Side-chain replacements in a nanobody against an Arabidopsis Gnk2-homologous domain

The starting design was a 124-residue nanobody set against the Gnk2-homologous domain of putative cysteine-rich repeat secretory protein 16 from Arabidopsis thaliana. All structures and binding effects described here were computed, and however plausible, none was measured.

Target: YLNHKCLANQGKYKPGSWYEKKLQSIIVSIGSGDGFTLGYDMMALGKDSDYVAVTNQCRGDSNGSMCRSCFATAIARVTRCPRYKGAIIWYDQCTLQISPFDT

Starting nanobody: QVQLQESGGGLVQAGGSLRLSCATSTHLSSLFAMAWFRQAPGKEREFVAVLIIRSGFTDYANSVKNRFTISRDNAKNTVYLQMNSLKPEDTAVYYCAATVRRDVDNSSARFDNWGQGTQVTVSS

Modelled complex:
Amino acid sequence: YLNHKCLANQGKYKPGSWYEKKLQSIIVSIGSGDGFTLGYDMMALGKDSDYVAVTNQCRGDSNGSMCRSCFATAIARVTRCPRYKGAIIWYDQCTLQISPFDT
Amino acid sequence: QVQLQESGGGLVQAGGSLRLSCATSTHLSSLFAMAWFRQAPGKEREFVAVLIIRSGFTDYANSVKNRFTISRDNAKNTVYLQMNSLKPEDTAVYYCAATVRRDVDNSSARFDNWGQGTQVTVSS
Repeated sequence: YLNHKCLANQGKYKPGSWYEKKLQSIIVSIGSGDGFTLGYDMMALGKDSDYVAVTNQCRGDSNGSMCRSCFATAIARVTRCPRYKGAIIWYDQCTLQISPFDT
Repeated sequence: QVQLQESGGGLVQAGGSLRLSCATSTHLSSLFAMAWFRQAPGKEREFVAVLIIRSGFTDYANSVKNRFTISRDNAKNTVYLQMNSLKPEDTAVYYCAATVRRDVDNSSARFDNWGQGTQVTVSS
């Protein structure tokens, strides 16, 4: 664990909201996918004000199971930014970004 | 290239029900999302429902919410649209669509593969 940043200027979402449901859908989809072999994955749902994206970027020497473990650990840390629409979590092995806008 | 085959369309009275099927030529797990769209004569193709395969997340157009349900059978590589409480306004050709794109909204432009469509006609 290196750091985290809760992006307050991007607002918060309500429990049970469509934002939360889409965010959880993306997290599940990345976690069950094959993007860890490449060390990068990004998924997004919606558009405009209803947009949610998650990006996971691992170091080049942290592909595969190390990247999967880092992603799982980073997702658990997201509770440090409760219901923020935007967050960045930095680990030595990976960076997790949650964003309500197209980057 | 993924092949999609819709079935289950037909003529039904208002208030009735139909179930559409979309069989795919590939395992559903190889897809990111599947969706249903519809097009009435002289109108643009409009979003009906979407399913994100790995998460099970679904979303619906407001006009069909609580009346239509998208679902799947992984063993048959098939996605369904259960349409209840049908109205004459639901009359259209219904298209199944699929994508491997990881950035999906409710736009038809996000979907790479399309079926031929199946006609649904709801009489008053």

Residues are numbered sequentially along each chain, not by an antibody scheme. The nanobody covered a target helix and the neighboring strand. From CDR2, F57 lay against the target's W18, K21, K22, S25 and L45, while I52 touched L45. S55 hydrogen-bonded to the target's S25 and touched V28, and R54 rested on S29 and G33. From CDR1, F32 covered the target's M43 and L45.

CDR3 followed the strand. Its R102 formed a salt bridge with the target's D41, leaned on M43 and made a backbone hydrogen bond with A44. V104 bonded backbone to backbone with the target's A44 and G46, and D105 lay against G46 and K47.

Each candidate was made from, and compared with, the best design so far, called the reference. All replacements were in the nanobody.

1. The first candidate was I52R+F57G+R102L. I52 had touched the target's L45, F57 had covered the helix and L45, and R102 had bridged to D41. The combination was expected to reduce affinity greatly, and no reliable pose emerged. Losing an aromatic ring and a salt bridge while putting a charge beside a leucine could all have contributed.

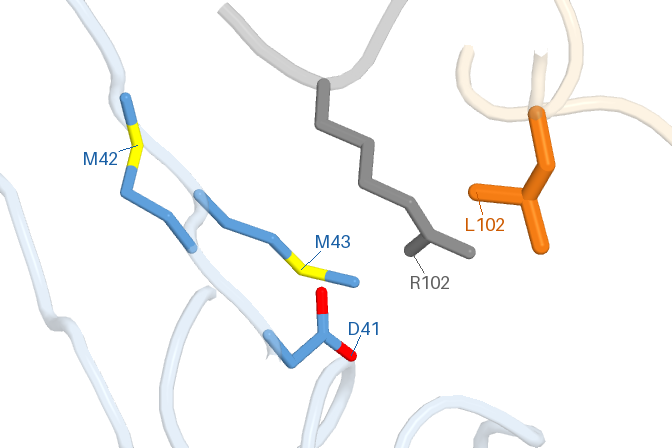
R102L is overlaid on the reference pose near the target's D41, M42 and M43, with the old side chain gray, the new one orange and target residues blue. Each close-up shows one of several predicted models, with close polar atoms joined by dashes; the text goes by what most predictions agree on, which may be fewer bonds.

2. In R54K+D103I+V104L, the outgoing R54 had rested on the target's S29 and G33, D103 had only grazed A44, and V104 had bonded through its backbone to A44 and G46. This was a better predicted binder and became the reference. K54 kept only S29, I103 packed against M42 and A44, and L104 added L45 to the same backbone bonds. The nanobody's D59 also reached the target's W18. More nonpolar contact along the strand probably helped, though no single replacement could be credited.

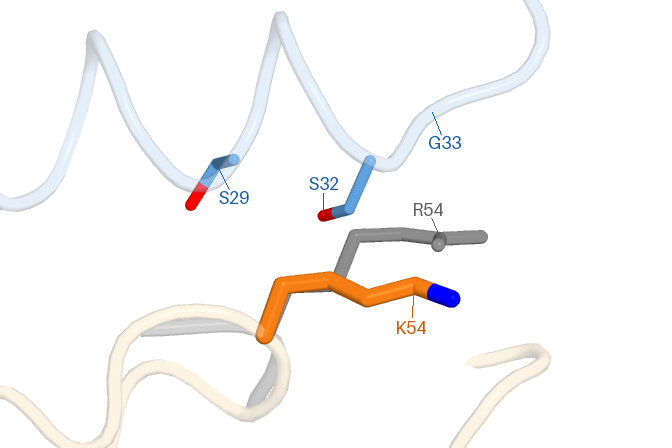
R54K is shown with the target's S29, S32 and G33.

3. I103Y+L104V+D105N changed three consecutive CDR3 residues, which had lain along the target's M42 and A44 through K47. The change was computed to be strongly unfavorable, leaving the nanobody without a dependable placement. The bulk of tyrosine or the loss of charge at 105 may have disturbed the loop's fit to the strand.

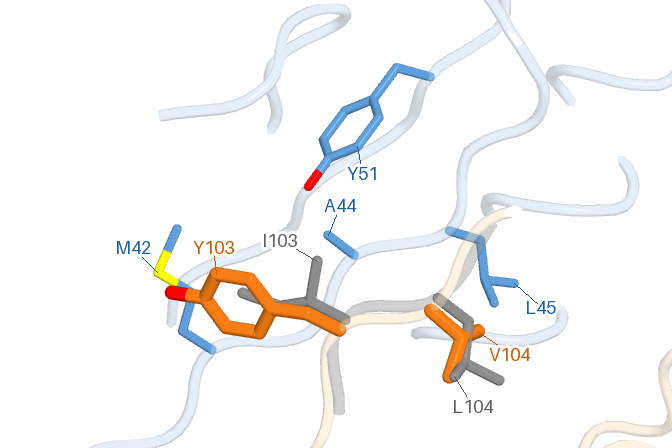
L104V and I103Y appear beside the target's M42, A44, L45 and Y51.

4. N106D altered a CDR3 residue that had no steady contact with the target. The candidate was a poorer predicted binder. D106 formed a salt bridge with the target's K47, but the nanobody's D59 lost W18. An exposed ion pair often gains little because both charges must shed water, and this one may not have repaid the lost packing.

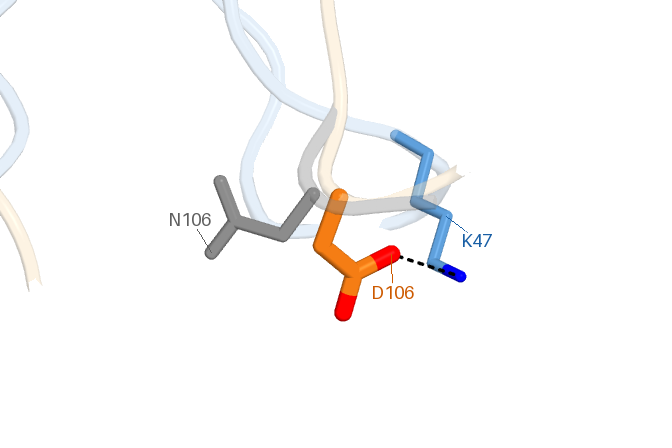
N106D is drawn with the target's K47.

5. R102L, on its own, replaced the arginine that had bridged to the target's D41, leaned on M43 and bonded to the A44 backbone. It was expected to reduce affinity sharply, and no trustworthy pose was found. Leucine offers a nonpolar surface but cannot pair with aspartate, so the positive charge appeared important. This replacement might alone have accounted for the result of candidate 1.

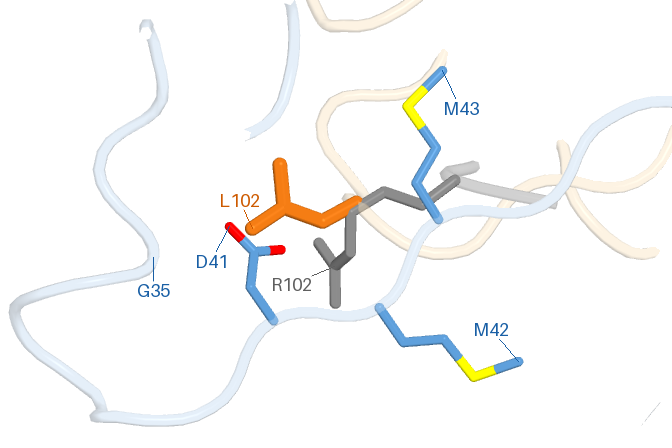
R102L is shown among the target's G35, D41, M42 and M43.

6. Next came I52Q+D59S+D105H. In the reference, I52 had brushed the target's S25, S29 and L45, D59 had touched W18, and D105 had met G46 and K47. The result was a much poorer predicted binder whose position was uncertain. Removing two negative charges near a lysine-bearing surface may have hurt, as may making position 52 polar.

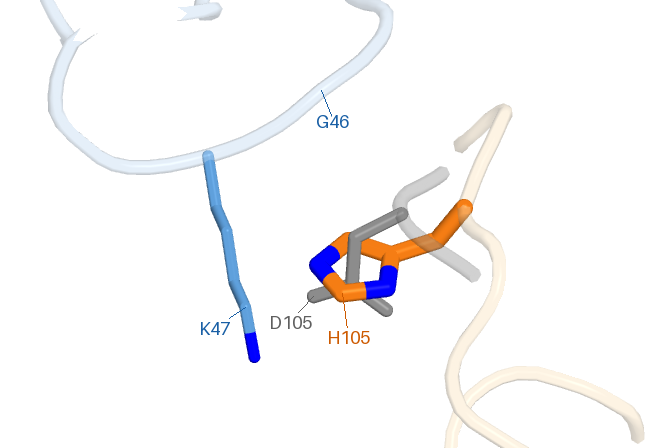
D105H is overlaid on the reference pose by the target's G46 and K47.

7. D105N exchanged the aspartate lying against the target's G46 and K47 for its neutral amide. This was computed to be highly unfavorable. N105 still touched K47 but no longer G46, a small change for so large an effect. Since the two side chains are nearly the same shape, the charge probably mattered, either by attracting K47 or by holding the loop in shape.

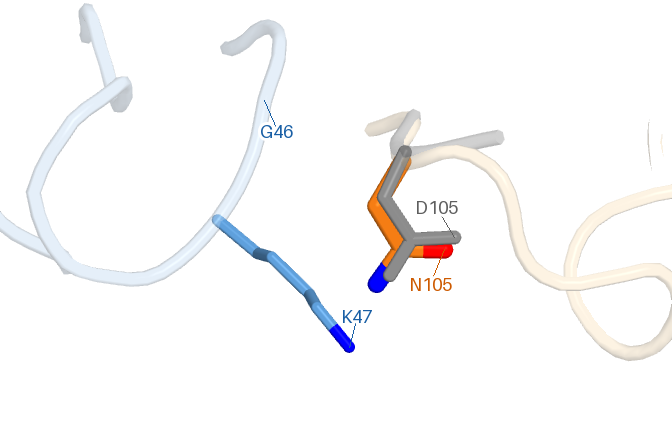
D105N appears with the target's G46 and K47.

8. K54R+F57R+L104I involved K54 on the target's S29, F57 on W18, K21, K22 and S25, and L104 along A44 to G46. A large drop in affinity was predicted, with no well-defined complex. Arginine at 54 had been accommodated in the starting design, so suspicion fell more on R57, which would face two target lysines, though I104 could not be excluded.

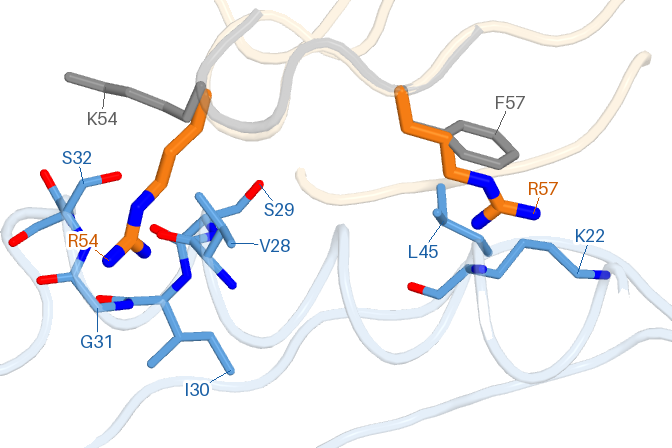
F57R and K54R are overlaid on the reference pose near target residues including K22, V28, S29, G33 and L45.

9. I52L+D59G+D105N replaced a residue lightly touching the target's S25, S29 and L45, along with the aspartates at W18 and at G46 and K47. The candidate was a far poorer predicted binder and could not be placed with confidence. D105N had been very costly alone, so little could be learned about the other two replacements.

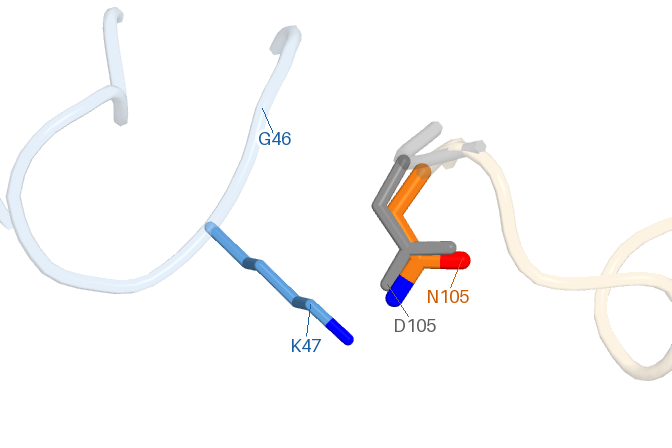
D105N is overlaid on the reference pose beside the target's G46 and K47.

10. In S55G+I103V+D105Y, the old S55 had hydrogen-bonded to the target's S25, I103 had covered M42 and A44, and D105 had met G46 and K47. The set was computed to be very unfavorable. G55 made no steady contact, V103 kept only M42, and Y105 lay on the target's Y51 instead, while N106 picked up K47. F32 lost L45, and R102 lost both M43 and its backbone bond to A44. Such widespread changes suggested that the nanobody had shifted along the target surface.

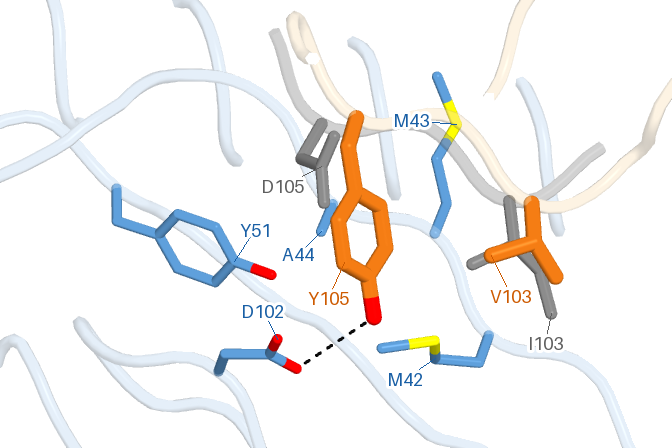
D105Y and I103V are shown near the target's M42, M43, A44, Y51 and D102, with the earlier nanobody laid onto the new pose.

11. L104E put a carboxylate where leucine had touched the target's L45 and bonded through its backbone to A44 and G46. Affinity was expected to fall steeply, and no credible pose resulted. Glutamate has the same backbone groups, so the likely problem was a charge held against a nonpolar patch.

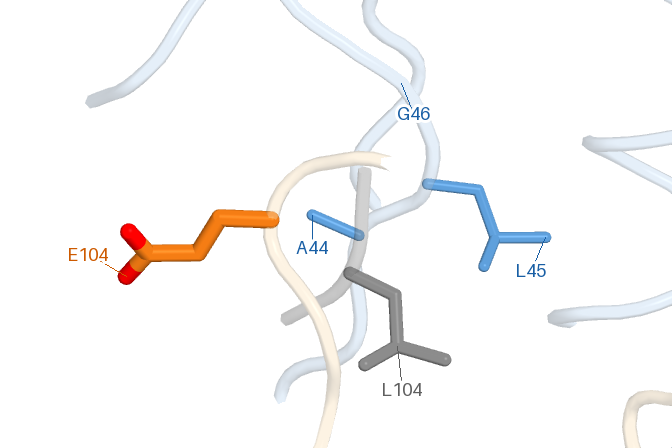
L104E is overlaid on the reference pose along the target's A44, L45 and G46.

12. D59Q+R102Y+D105E altered the residues facing the target's W18, its D41 and M43, and its G46 and K47, respectively. This gave a much poorer predicted binder with an unresolved pose. Tyrosine, like leucine, could not supply the salt bridge to D41. Whether the longer glutamate could have served at 105 remained open.

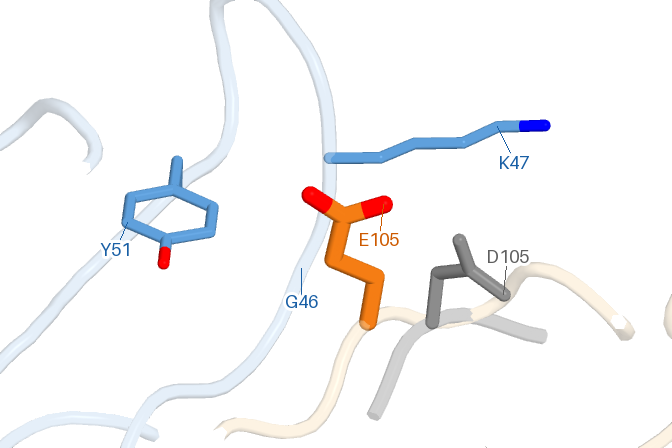
D105E is drawn with the target's G46, K47 and Y51.

13. For F32Y+D59E+D105L, the earlier contacts were F32 on the target's M43 and L45, D59 on W18, and D105 on G46 and K47. The replacements were computed to be strongly unfavorable, and the model settled on no reliable arrangement. Loss of the charge at 105 was again a plausible cause, obscuring any effect of the two more conservative changes.

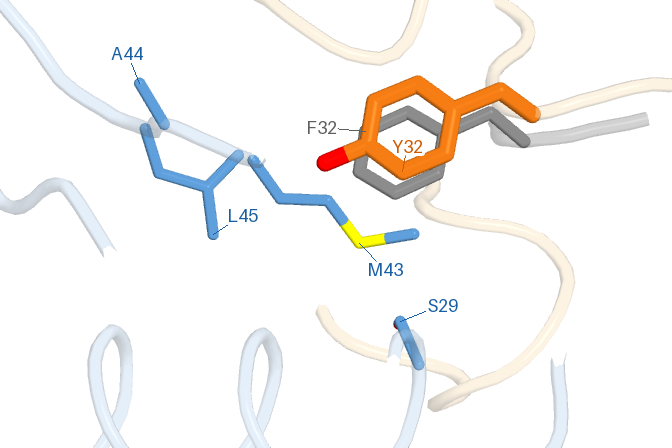
F32Y appears beside the target's S29, M43, A44 and L45.

14. S30N+L104V+N106D changed two residues without steady target contacts, S30 and N106, and the leucine on the target's L45. It was expected to enhance affinity, and all three replacements entered the reference. N30 made no steady contact, and V104 kept the backbone bonds but not L45. D106 touched the target's K47 and hydrogen-bonded to the backbone of D48, despite their like charges. D105 let go of K47, which now formed a salt bridge with the nanobody's D59 and a hydrogen bond with its Y60 backbone. This rearrangement may explain the gain. N106D had been unfavorable alone, so its effect appeared to depend on its companions.

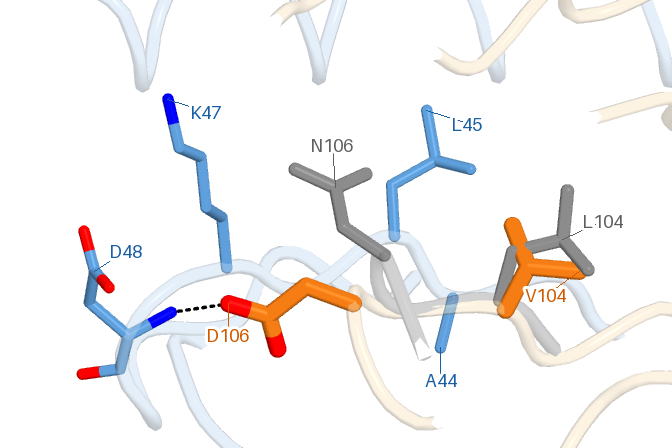
L104V and N106D are shown with the target's A44, L45, K47 and D48.

15. F32N replaced the CDR1 ring covering the target's M43 and L45 with a small polar side chain. The change was computed to be favorable and was carried forward. N32 touched only M43, but I52 gained M43, V104 gained L45, and R102 added a hydrogen bond to the M42 backbone. The target's K47 lost its links to D59 and Y60 and was paired with D106. Removing the ring may have let neighboring residues settle closer to the strand.

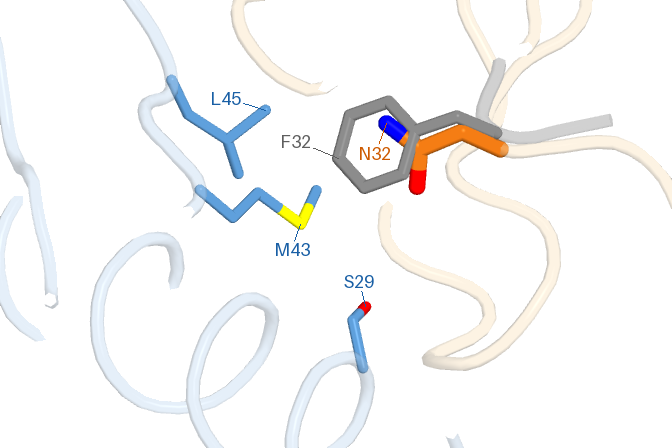
F32N is drawn near the target's S29, M43 and L45.

16. R102K substituted another basic residue for the arginine that had engaged the target's D41 through A44. Predicted affinity was essentially unchanged, and the reference kept arginine. K102 preserved the D41 salt bridge and the A44 backbone bond, and touched M42 in place of M43, without the hydrogen bond to M42. The target's K47 switched from D106 back to D59 and Y60. Set beside R102L, this suggested that positive charge mattered more than arginine's particular shape.

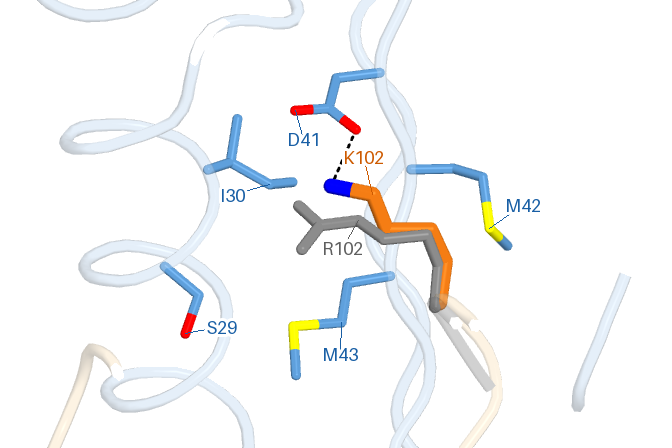
R102K appears among the target's S29, I30, D41, M42 and M43.

17. I52M+F57Q+V104F changed three residues that all touched the target's L45, with I52 also on M43 and F57 on the helix. The candidate was a far poorer predicted binder, with no convincing pose. Glutamine probably could not match the ring's broad contact, and phenylalanine may have been too large at 104.

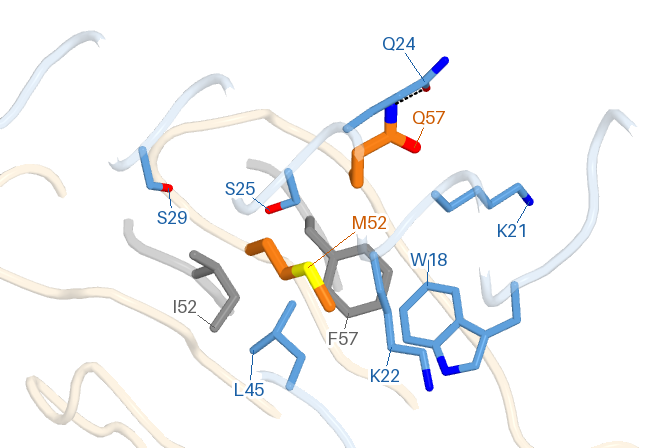
F57Q and I52M are shown with target residues including W18, K21, K22, S25 and L45.

18. I52D+S55T+I103V acted on I52 over the target's M43 and L45, S55 at S25 and V28, and I103 over M42 and A44. It was expected to reduce affinity severely, and the pose was left in doubt. Aspartate against methionine and leucine seemed the likeliest cause, although the subtler replacements were not tested separately.

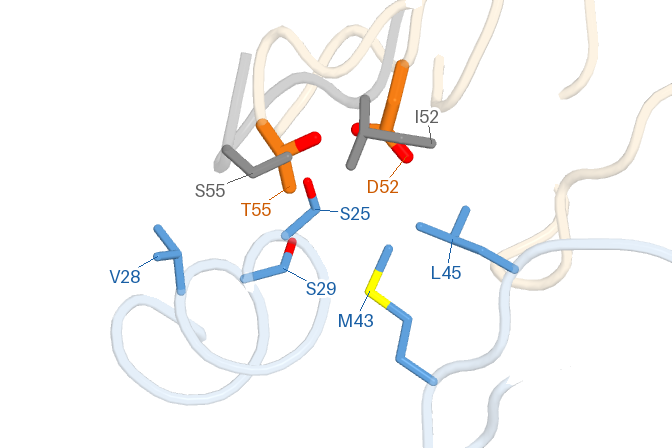
S55T and I52D are drawn beside the target's S25, V28, S29, M43 and L45.

19. N32Q+I52F+T58I enlarged N32 on the target's M43, I52 on M43 and L45, and T58, which had only skimmed W18. The computed effect was strongly unfavorable. All three new residues kept the same partners, but K54 lost the target's S29 and V104 lost L45. Extra bulk may have pushed the surfaces apart, though the contacts did not fully explain the size of the loss.

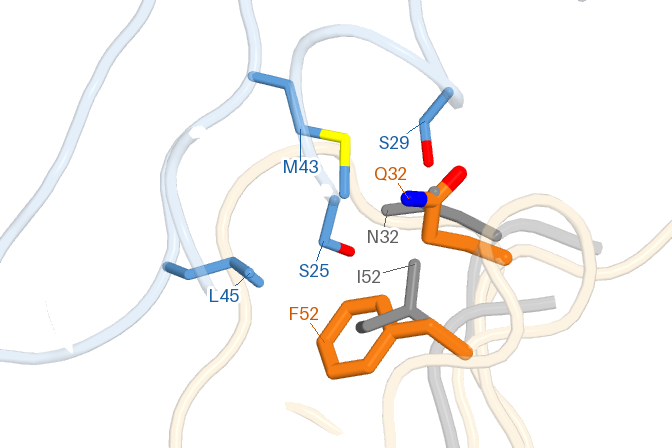
I52F and N32Q are shown with the target's S25, S29, M43 and L45.

The best design overall was candidate 15, a far better predicted binder than the starting design, with a confidently modeled interface. It carried S30N+F32N+R54K+D103I+N106D, position 104 having returned to valine.

Final nanobody: QVQLQESGGGLVQAGGSLRLSCATSTHLSNLNAMAWFRQAPGKEREFVAVLIIKSGFTDYANSVKNRFTISRDNAKNTVYLQMNSLKPEDTAVYYCAATVRRIVDDSSARFDNWGQGTQVTVSS

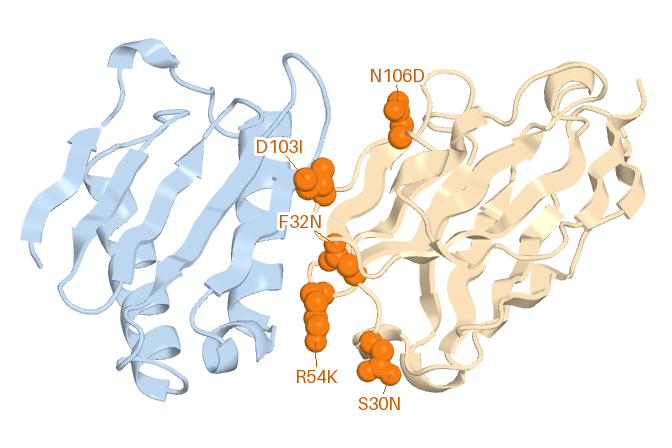
The whole final complex is shown with the target pale blue, the nanobody pale orange and the side chains that differ from the start as orange spheres.

Against this target, the predictions favored a CDR3 that followed the strand, with backbone bonds from binder positions 102 and 104 to the target's A44 and G46. Position 102 called for arginine or lysine to pair with the target's D41. Isoleucine at 103 suited the target's M42 and A44, and valine or leucine suited 104, beside L45. Aspartate was preferred at 105, whereas aspartate at 106, near the target's K47, appeared in an improvement only alongside other replacements.

On the helix side, the favored designs kept F57 across the target's W18, K21, K22 and S25, S55 hydrogen-bonded to S25, and D59 on W18, with K54 on S29. They also kept I52 beside the target's M43 and L45. These choices rested on weaker evidence, because those positions changed only in combinations. At binder position 32, asparagine was favored over phenylalanine.

The clearest things to avoid were neutralizing position 102 or 105 and placing an acid at 104. More tentatively, the predictions disfavored removing the ring at 57 and adding charge or bulk around the target's M43 and L45.